Q: The target is large ribosomal subunit protein bL21: MATYAIVKTGGKQYKVAVGDLVKVEKIEGAPGTAVDLSPVLVVNGAELTADADKLAKVSVSAEVVEQTKGPKIRIHKFKNKTGYHKRQGHRQPLTVLKVTGIK

The starting antibody Fv, numbered sequentially along each chain, is: VH: EVQLVQSGAEVKKPGASVKVSCKASGYTFTGYAHHWVRQAPGQGLEWIGGIHRSLGATKYRQKFQGRVTMTADTSTSTVYMELSSLRSEDTAVYYCARGRKISLGPFGKSEDPVWGQGTLVTVSS VL: DVQVTQSPSSLSASVGDRVTITCRSSQSLSFFSDTNFLSWYLHKPGKAPQLLIYEASNRASGVPDRFSGSGSGTDFTLTISSLQPEDFATYYCMQHLTYIRTFGQGTKVEIK

Co-folded model of the target and the binder:
């Protein structure tokens, strides 16, 4: 039975298990920095833990692997009433984490 | 309390090897990266390498590549650094250090590095 | 590897003086313009190194506010606004842009 958690960071949720590489919203940390993530659900076999008081005792550990950017997306901006179009390239700052423990 | 306690001073001859231990206590060992830094007499600090939380994920500075091996024993919460083919210029105080942690959870606190007390290794004829 | 170089190598100063140490990196240490992977350490003989400043400008826990860090990209500065007797030590910058860390050669601060 595999153990996994759902963690929330940067306004998004991620399913994580030990050994996973997960790209999340930017977290300030150099490669090799330890990170504790905030679980909203832990599943251990048939057992689910969603109660906030019990989750406060759970540690979801990870390590920063790299700081990177997501896929380029196109953002359109318009100037009012003149018809001008402004296109900007945008790449979301992301942090690659390696999940090292759920305890 | 968080502690890193290193093995005692060593005296070695050129060409030998030395293995320094660093015992961690007071924290979840597998949650952190660990690093080795040395200072030779009259010299600055020199990063040797680090071992990351997944066993076998080591990085070494190029000048030590091929002479250094870093390992960890999670059952004893101990990191090791072994340096082979010792030379007189390897005489130094060797420090282990636990890396920084950032906590996003409601009960954790972000943590600064913690250092061991240092281990003097003397290489002489 | 990314290299960092400090200036000066040593200096002599009196208690109360303002001291400035510079660190220059061979590569930009910036990440998204607002994070710089450069730390400053203090080291005294017989003691373990002590973190003073992380990410260029943030004081580590318990570090007096006379210590400040500034700079970005490739150029960084550690400032001691009013040198105290306990501040004579050797100061190091360290880059940690990647897993490989490198220290500067150090700046020895001696009290006149």
């Amino acid at each position: 039975m595999a153990t996994y958690a759902i963690v929330k960071t940067g306004g998004k949720q991620y399913k994580v298990a030990v050994g996973d590489l997960v790209k999340v919203e930017k977290i300030e940390g150099a490669p090799g920095t330890a990170v504790d993530l905030s679980p909203v659900l832990v599943v251990n076999g048939a057992e689910l833990t969603a109660d906030a008081d019990k989750l406060a005792k759970v540690s979801v550990s990870a390590e920063v692997v790299e700081q990177t950017k997501g896929p380029k997306i196109r953002i359109h901006k318009f100037k009012n009433k003149t018809g001008y179009h402004k296109r900007q390239g945008h790449r979301q700052p992301l942090t690659v984490l390696k999940v090292t423990g759920i305890k | 309390e968080v502690q890193l306690v290193q093995s005692g001073a060593e005296v070695k001859k050129p060409g030998a090897s030395v293995k320094v231990s660093c015992k961690a206590s007071g924290y979840t060992f597998t949650g952190y990266a660990h690093h080795w830094v040395r200072q030779a007499p009259g010299q600055g600090l020199e990063w040797i390498g680090g071992i990351h939380r997944s066993l076998g994920a080591t990085k070494y500075r190029q000048k030590f590549q091929g002479r250094v091996t870093m390992t960890a024993d999670t059952s004893t919460s101990t990191v090791y650094m072994e340096l082979s083919s010792l030379r007189s210029e390897d005489t130094a105080v060797y420090y282990c250090a636990r890396g920084r942690k950032i906590s996003l959870g409601p009960f954790g606190k972000s943590e600064d590095p913690v250092w061991g007390q240092g281990t003097l290794v003397t290489v002489s004829s | 590897d990314v290299q960092v170089t400090q200036s000066p190598s040593s200096l002599s100063a009196s208690v109360g003086d303002r001291v400035t140490i510079t660190c220059r990196s061979s590569q930009s240490l910036s990440f998204f313009s607002d994070t710089n992977f450069l730390s400053w350490y203090l080291h005294k003989p017989g003691k373990a190194p002590q973190l003073l400043i992380y990410e260029a400008s943030n004081r580590a826990s318990g570090v007096p506010d006379r210590f400040s860090g500034s700079g970005s990209g490739t150029d960084f500065t550690l400032t001691i606004s009013s040198l105290q007797p306990e501040d004579f030590a050797t100061y190091y910058c360290m880059q940690h842009l990647t897993y490989i860390r490198t220290f500067g050669q150090g700046t020895k601060v001696e009290i006149k």

A: All structures and outcomes here are computed predictions, not experimental measurements.

Q: The first round is heavy-chain R100N, in CDR-H3, where the arginine makes a backbone-to-backbone hydrogen bond with target A34. Is the variant predicted to be a poorer binder than the starting design, our reference?

A: Yes, a far poorer one. It cannot be placed reliably on the target, so its contacts are unknown. Asparagine could make the same backbone bond, which suggests that the arginine side chain has another role, perhaps supporting the loop's shape.

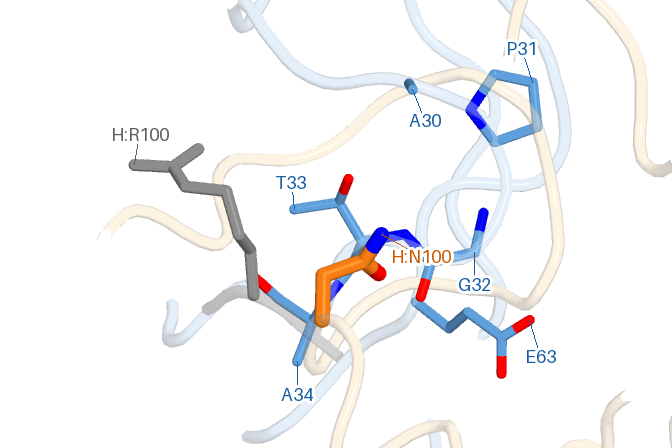
Heavy-chain R100N laid onto the reference pose, with the old side chain gray, the new one orange and target residues, including T33 and A34, blue. Here and below, any dashes link polar atoms that lie close in one sampled model; the text counts only contacts that most of the models share.

Q: Light-chain T35, in CDR-L1, hydrogen-bonds to target E28. Following T35K, how does binding compare with the reference?

A: It is predicted to be worse. The lysine lies against E28 and forms a salt bridge with it, so the contacts alone don't explain the loss. The charge pair may not repay the cost of immobilizing and desolvating a long side chain.

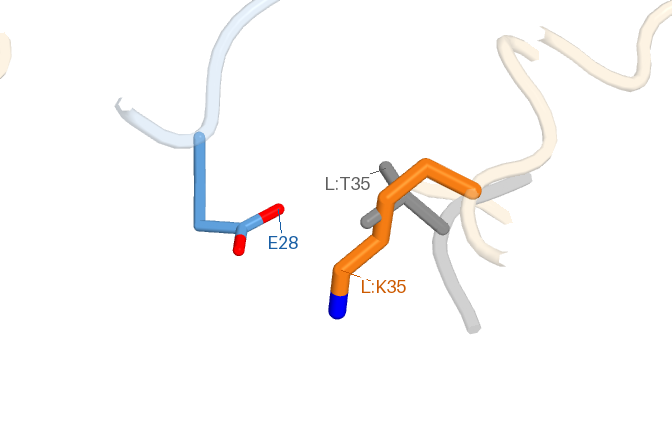
Light-chain T35K beside target E28.

Q: Heavy-chain G31, in CDR-H1, only grazes target A34, the backbone partner of heavy-chain R100. Do G31R and R100G together give the target a stronger partner?

A: No, the prediction is a weaker one. The new glycine keeps the backbone bond, while the new arginine hydrogen-bonds to target S59 but sits near the positive target K103. Charge repulsion or a looser CDR-H3 could be responsible.

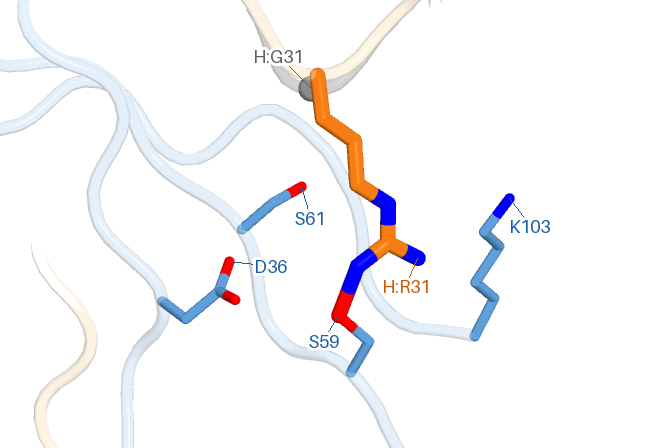
Heavy-chain G31R with target D36, S59, S61 and K103.

Q: Heavy-chain P106, in CDR-H3, brushes target S38, and light-chain R101, in CDR-L3, hydrogen-bonds to the backbone of target P31. Does combining P106L with R101V leave binding intact?

A: No, it severely impairs predicted binding, and no dependable complex emerges. Valine cannot supply the arginine's hydrogen bond, and replacing proline may relax the heavy-chain loop, but this pair cannot separate the two effects.

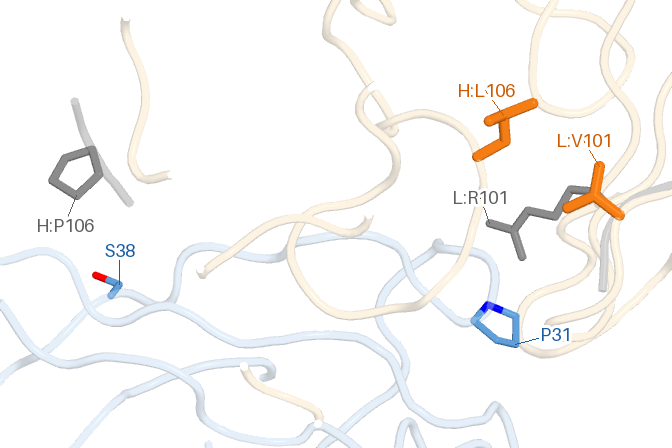
Light-chain R101V and heavy-chain P106L laid onto the reference pose, with target P31 and S38.

Q: Heavy-chain I102 rests on target T33 and pairs its backbone with target A34 and D36. Light-chain E55, in CDR-L2, sits near the similarly charged target E28. Is I102S with E55S an upgrade?

A: No, a large predicted downgrade, with the binding geometry uncertain. Removing the glutamate should ease repulsion, so losing isoleucine's hydrophobic packing seems the likelier cause, though neither mutation is isolated.

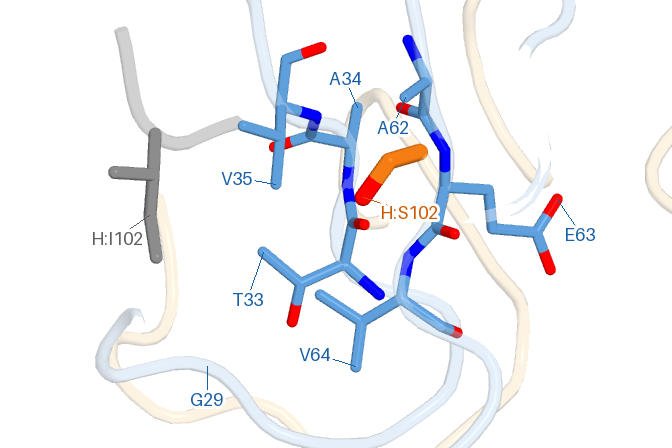
Heavy-chain I102S laid onto the reference pose, near target T33, A34 and V35.

Q: Heavy-chain Y32, in CDR-H1, makes only glancing contact with target A34. Would you expect Y32K to help the binder engage?

A: No, it should hinder engagement, and the lysine's contacts cannot be assigned with confidence. Such a light original contact explains little, although the aromatic ring may brace the neighboring loops.

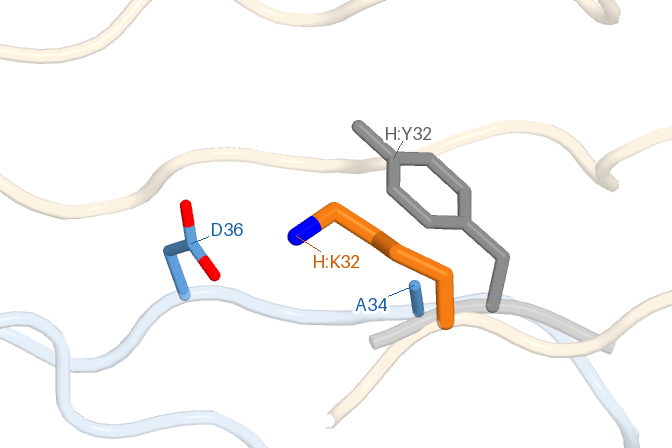
Heavy-chain Y32K with target A34 and D36.

Q: Heavy-chain R53, in CDR-H2, lies against target T100 and hydrogen-bonds to it. Is the R53I variant a poorer binder than the reference?

A: No, it is predicted to be equivalent, and the reference stays. Isoleucine finds no lasting contact, but heavy-chain S54 now meets target T100 and heavy-chain L55 meets target K98. These neighbors plausibly make up for the arginine.

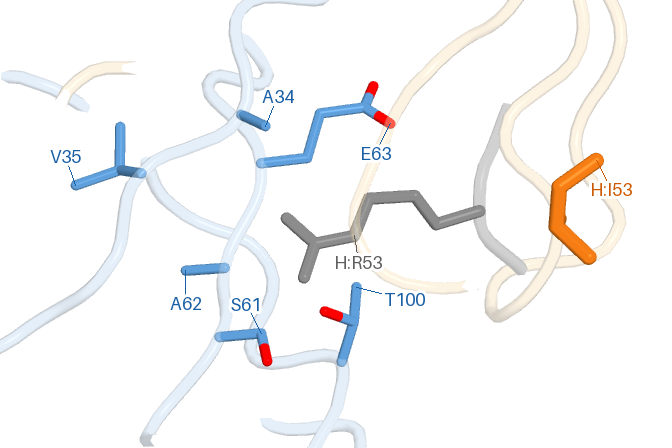
Heavy-chain R53I with target residues including E63 and T100.

Q: Back at heavy-chain R100, with its backbone bond to target A34, how does the binder compare with the reference following R100L?

A: It binds worse in the prediction. Leucine keeps that bond and adds packing against target T33, while light-chain E55 gains a hydrogen bond to the backbone of target G29. These gains don't account for the result, which again hints at a structural role for the arginine.

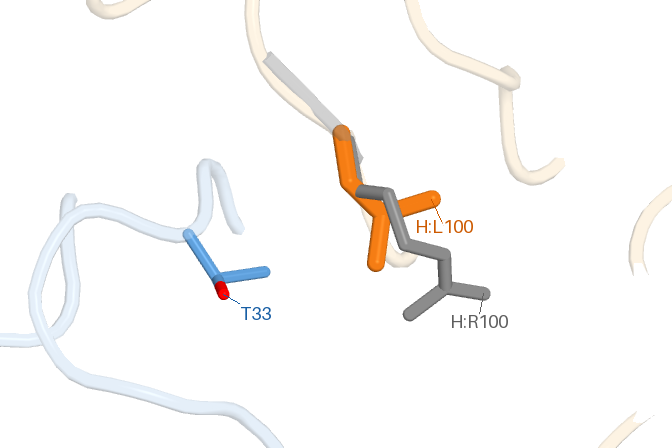
Heavy-chain R100L beside target T33.

Q: Heavy-chain K101 touches target A34 and D36, forming a salt bridge with the latter. Light-chain L97, in CDR-L3, just reaches target P31. Does K101S with L97P make a stronger partner?

A: No, an equivalent one by computation, so neither is kept. Serine retains the A34 contact without the salt bridge, and proline still only skims P31. The bridge appears dispensable here, unless the proline offsets its loss.

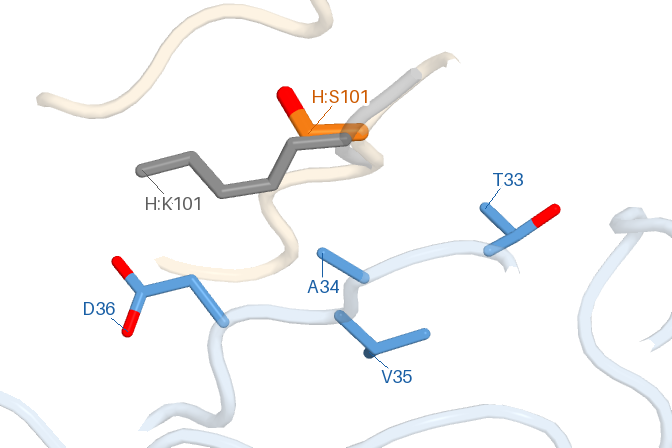
Heavy-chain K101S with target T33, A34, V35 and D36.

Q: Heavy-chain I102 has its side chain on target T33 and its backbone bonded to target A34 and D36. Does I102Y alone leave binding intact?

A: No, predicted binding falls sharply, leaving no trustworthy arrangement to inspect. Tyrosine may be too bulky to let the backbones pair. Together with the serine variant, this suggests a need for a medium-sized hydrophobic side chain.

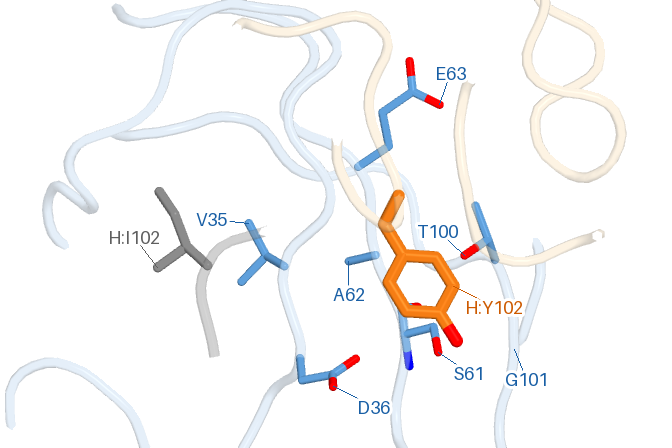
Heavy-chain I102Y laid onto the reference pose, near target V35, D36 and E63.

Q: Light-chain H96, in CDR-L3, sits against target A30. Is H96E an upgrade?

A: Yes, a predicted upgrade, and it becomes the reference. Glutamate keeps the A30 contact. Light-chain E55 now presses against target E28 and hydrogen-bonds to the backbone of target G29, while light-chain T35 loses its bond to E28. Since alanine offers no charge to pair with, the benefit may come from how the light chain settles on this target loop.

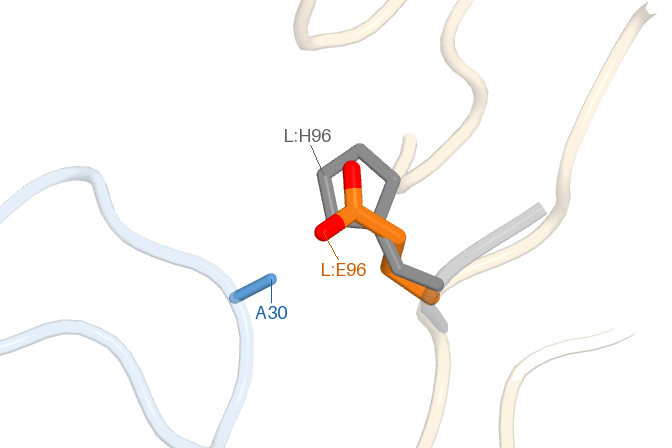
Light-chain H96E beside target A30.

Q: This round pairs heavy-chain P106L with light-chain R101D, replacing the proline that grazes target S38 and the arginine bonded to target P31. Would you expect that to help?

A: No, it should greatly hinder engagement, and the modelled placement is unreliable. Aspartate, like valine, has no side-chain donor for a backbone carbonyl. Both variants also carry P106L, however, so the loss cannot be pinned on replacing the arginine.

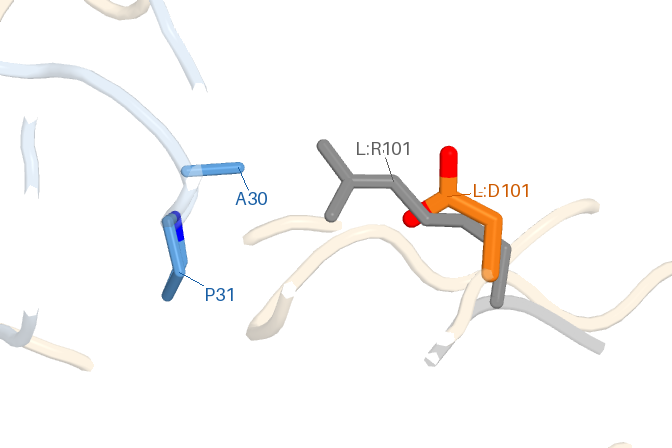
Light-chain R101D laid onto the reference pose, with target A30 and P31.

Q: Light-chain E96 now rests on target A30. Is the E96F variant a poorer binder than the reference?

A: Yes, it is predicted to be poorer. Phenylalanine still contacts A30, and heavy-chain F107 gains contact with target A56, but light-chain F32 comes away from target T68. With glutamate ahead of both histidine and phenylalanine, the position may prefer a flexible acidic side chain to a ring.

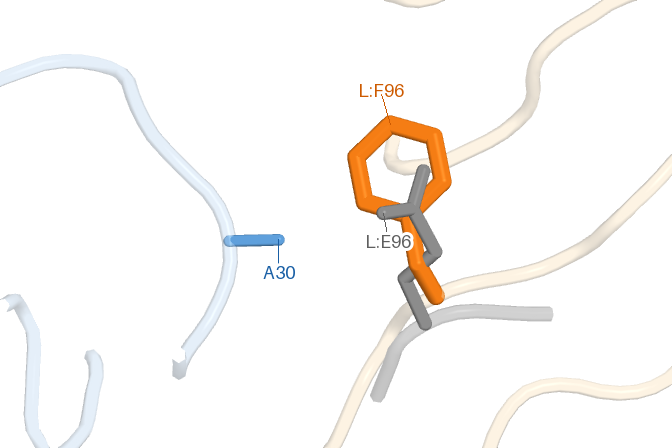
Light-chain E96F beside target A30.

Q: Heavy-chain K101 lies along target A34 and pairs its charge with target D36. Following K101V, how does binding compare?

A: It is computed to be far worse, with no well-defined binding mode. The salt bridge is necessarily gone, but the serine variant manages without it, so valine's branching close to the paired backbones may be the greater problem.

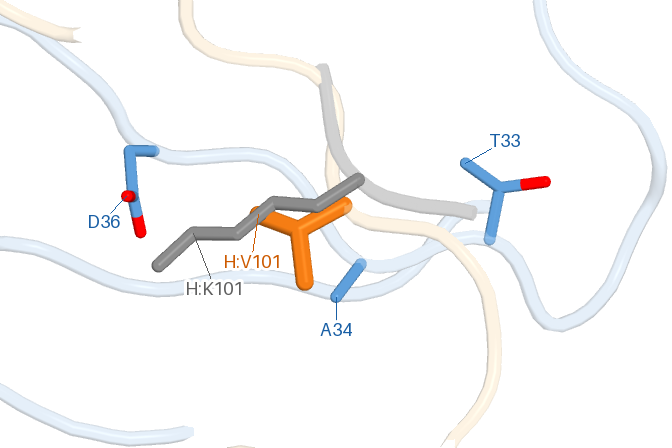
Heavy-chain K101V with target T33, A34 and D36.

Q: Heavy-chain K101Y replaces that same lysine, and light-chain F32T replaces a CDR-L1 ring lying on target T68 and K69. Do they give the target a stronger partner?

A: No, a much weaker one is predicted, and its contacts are unresolved. Tyrosine may crowd the target strand around A34 and D36, though the threonine could also contribute.

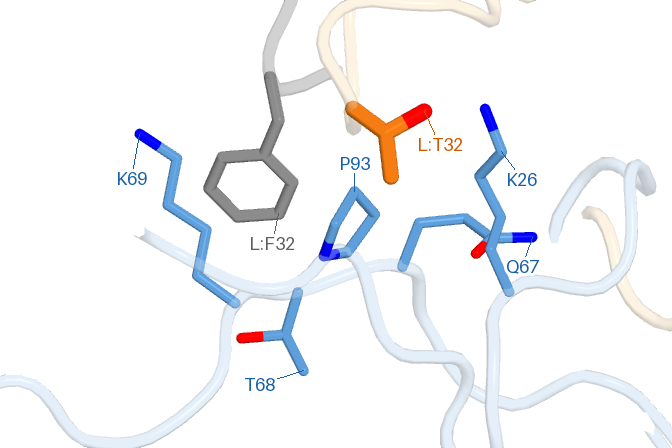
Light-chain F32T laid onto the reference pose, near target T68, K69 and P93.

Q: Does heavy-chain K101H alone, at the same contact with target A34 and D36, leave binding intact?

A: No, it badly impairs predicted binding, again without a credible placement. Histidine is mostly neutral and much less flexible than lysine. Taken together, the variants suggest that this position accepts slender or small polar side chains but not branched or ring-shaped ones.

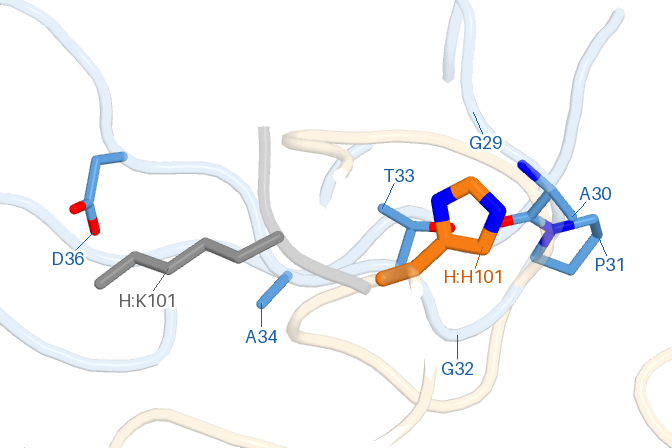
Heavy-chain K101H laid onto the reference pose, near target T33, A34 and D36.

Q: Light-chain F32 still leans on target T68 and K69 in the reference. Is F32G an upgrade?

A: Yes, the prediction is an upgrade, and it joins H96E in the reference. Glycine only brushes target P93, but neighboring light-chain F31 now settles against that proline. Removing the ring may give CDR-L1 the room or flexibility to seat F31 better.

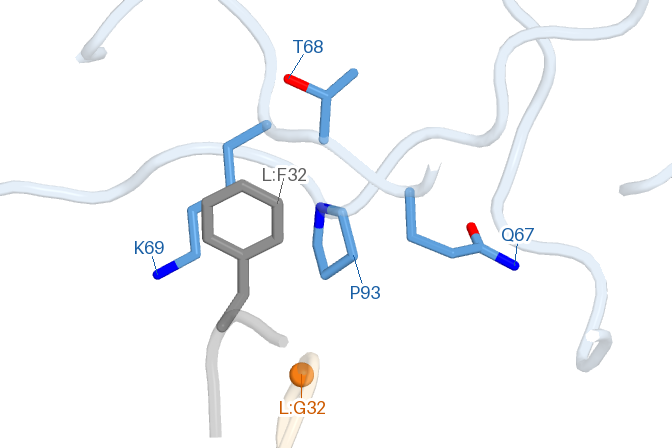
Light-chain F32G with target Q67, T68, K69 and P93.

Q: Heavy-chain G105, in CDR-H3, skims target D36 and S38. Light-chain E55 bonds to the backbone of target G29 and touches target E28 despite their like charges. Would you expect G105S with E55N to help?

A: Yes, it should help, and both are carried forward. Asparagine hydrogen-bonds to E28 in place of the glutamate's contacts, while serine lightly touches target D36, L37 and S38. Trading repulsion for a hydrogen bond is a plausible reason, but neither mutation can be credited alone.

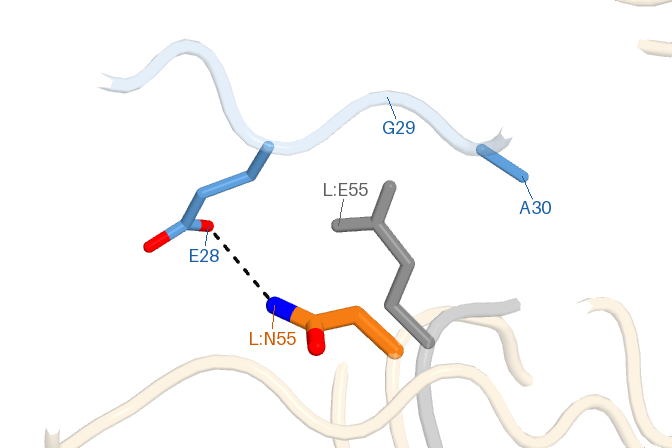
Light-chain E55N with target E28, G29 and A30.

Q: Which design comes out best overall?

A: The one carrying heavy-chain G105S and light-chain F32G, E55N and H96E. It is predicted to bind far better than the start, with a confidently modelled interface. Its sequence is: VH: EVQLVQSGAEVKKPGASVKVSCKASGYTFTGYAHHWVRQAPGQGLEWIGGIHRSLGATKYRQKFQGRVTMTADTSTSTVYMELSSLRSEDTAVYYCARGRKISLSPFGKSEDPVWGQGTLVTVSS VL: DVQVTQSPSSLSASVGDRVTITCRSSQSLSFGSDTNFLSWYLHKPGKAPQLLIYNASNRASGVPDRFSGSGSGTDFTLTISSLQPEDFATYYCMQELTYIRTFGQGTKVEIK

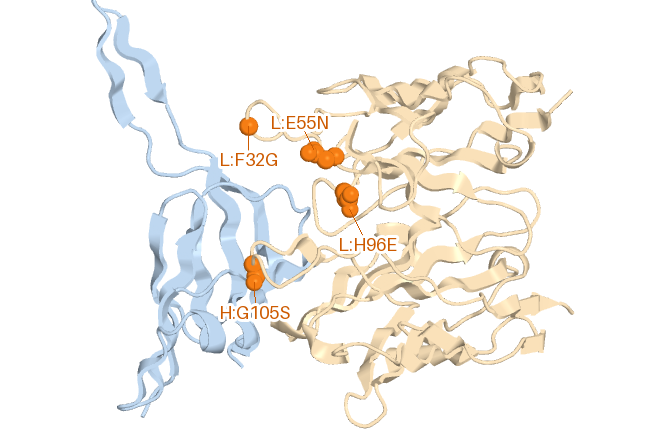
The whole complex, with the target pale blue, the binder pale orange and side chains that differ from the start as orange spheres.

Q: What does this target want from a binder?

A: The predictions favor a CDR-H3 that pairs with the target strand at A34 and D36 through the backbones of heavy-chain R100, I102 and L104. In that loop they favor arginine at 100, lysine at 101 facing target D36, with serine apparently tolerated, and aliphatic side chains at 102 and 104 covering target I27, T33 and V35.

On the light chain, the favored design sets aromatic F31 against target K26, Q67, T68 and P93, and aromatic F37 and Y99 along the target stretch from G29 to G32. Light-chain D34 pairs with target K26, and light-chain R101 bonds to the backbone of target P31. Glycine is preferred at light-chain 32, glutamate at 96, and possibly a neutral hydrogen-bond donor at 55, facing target E28.

The predictions argue against branched or ring side chains at heavy-chain 101, large size changes at heavy-chain 102, lysine at heavy-chain 32 or light-chain 35, and replacing heavy-chain P106 and light-chain R101 together. An added salt bridge or hydrophobic contact does not ensure better predicted binding, and preserving the fit of CDR-H3 appears to matter more.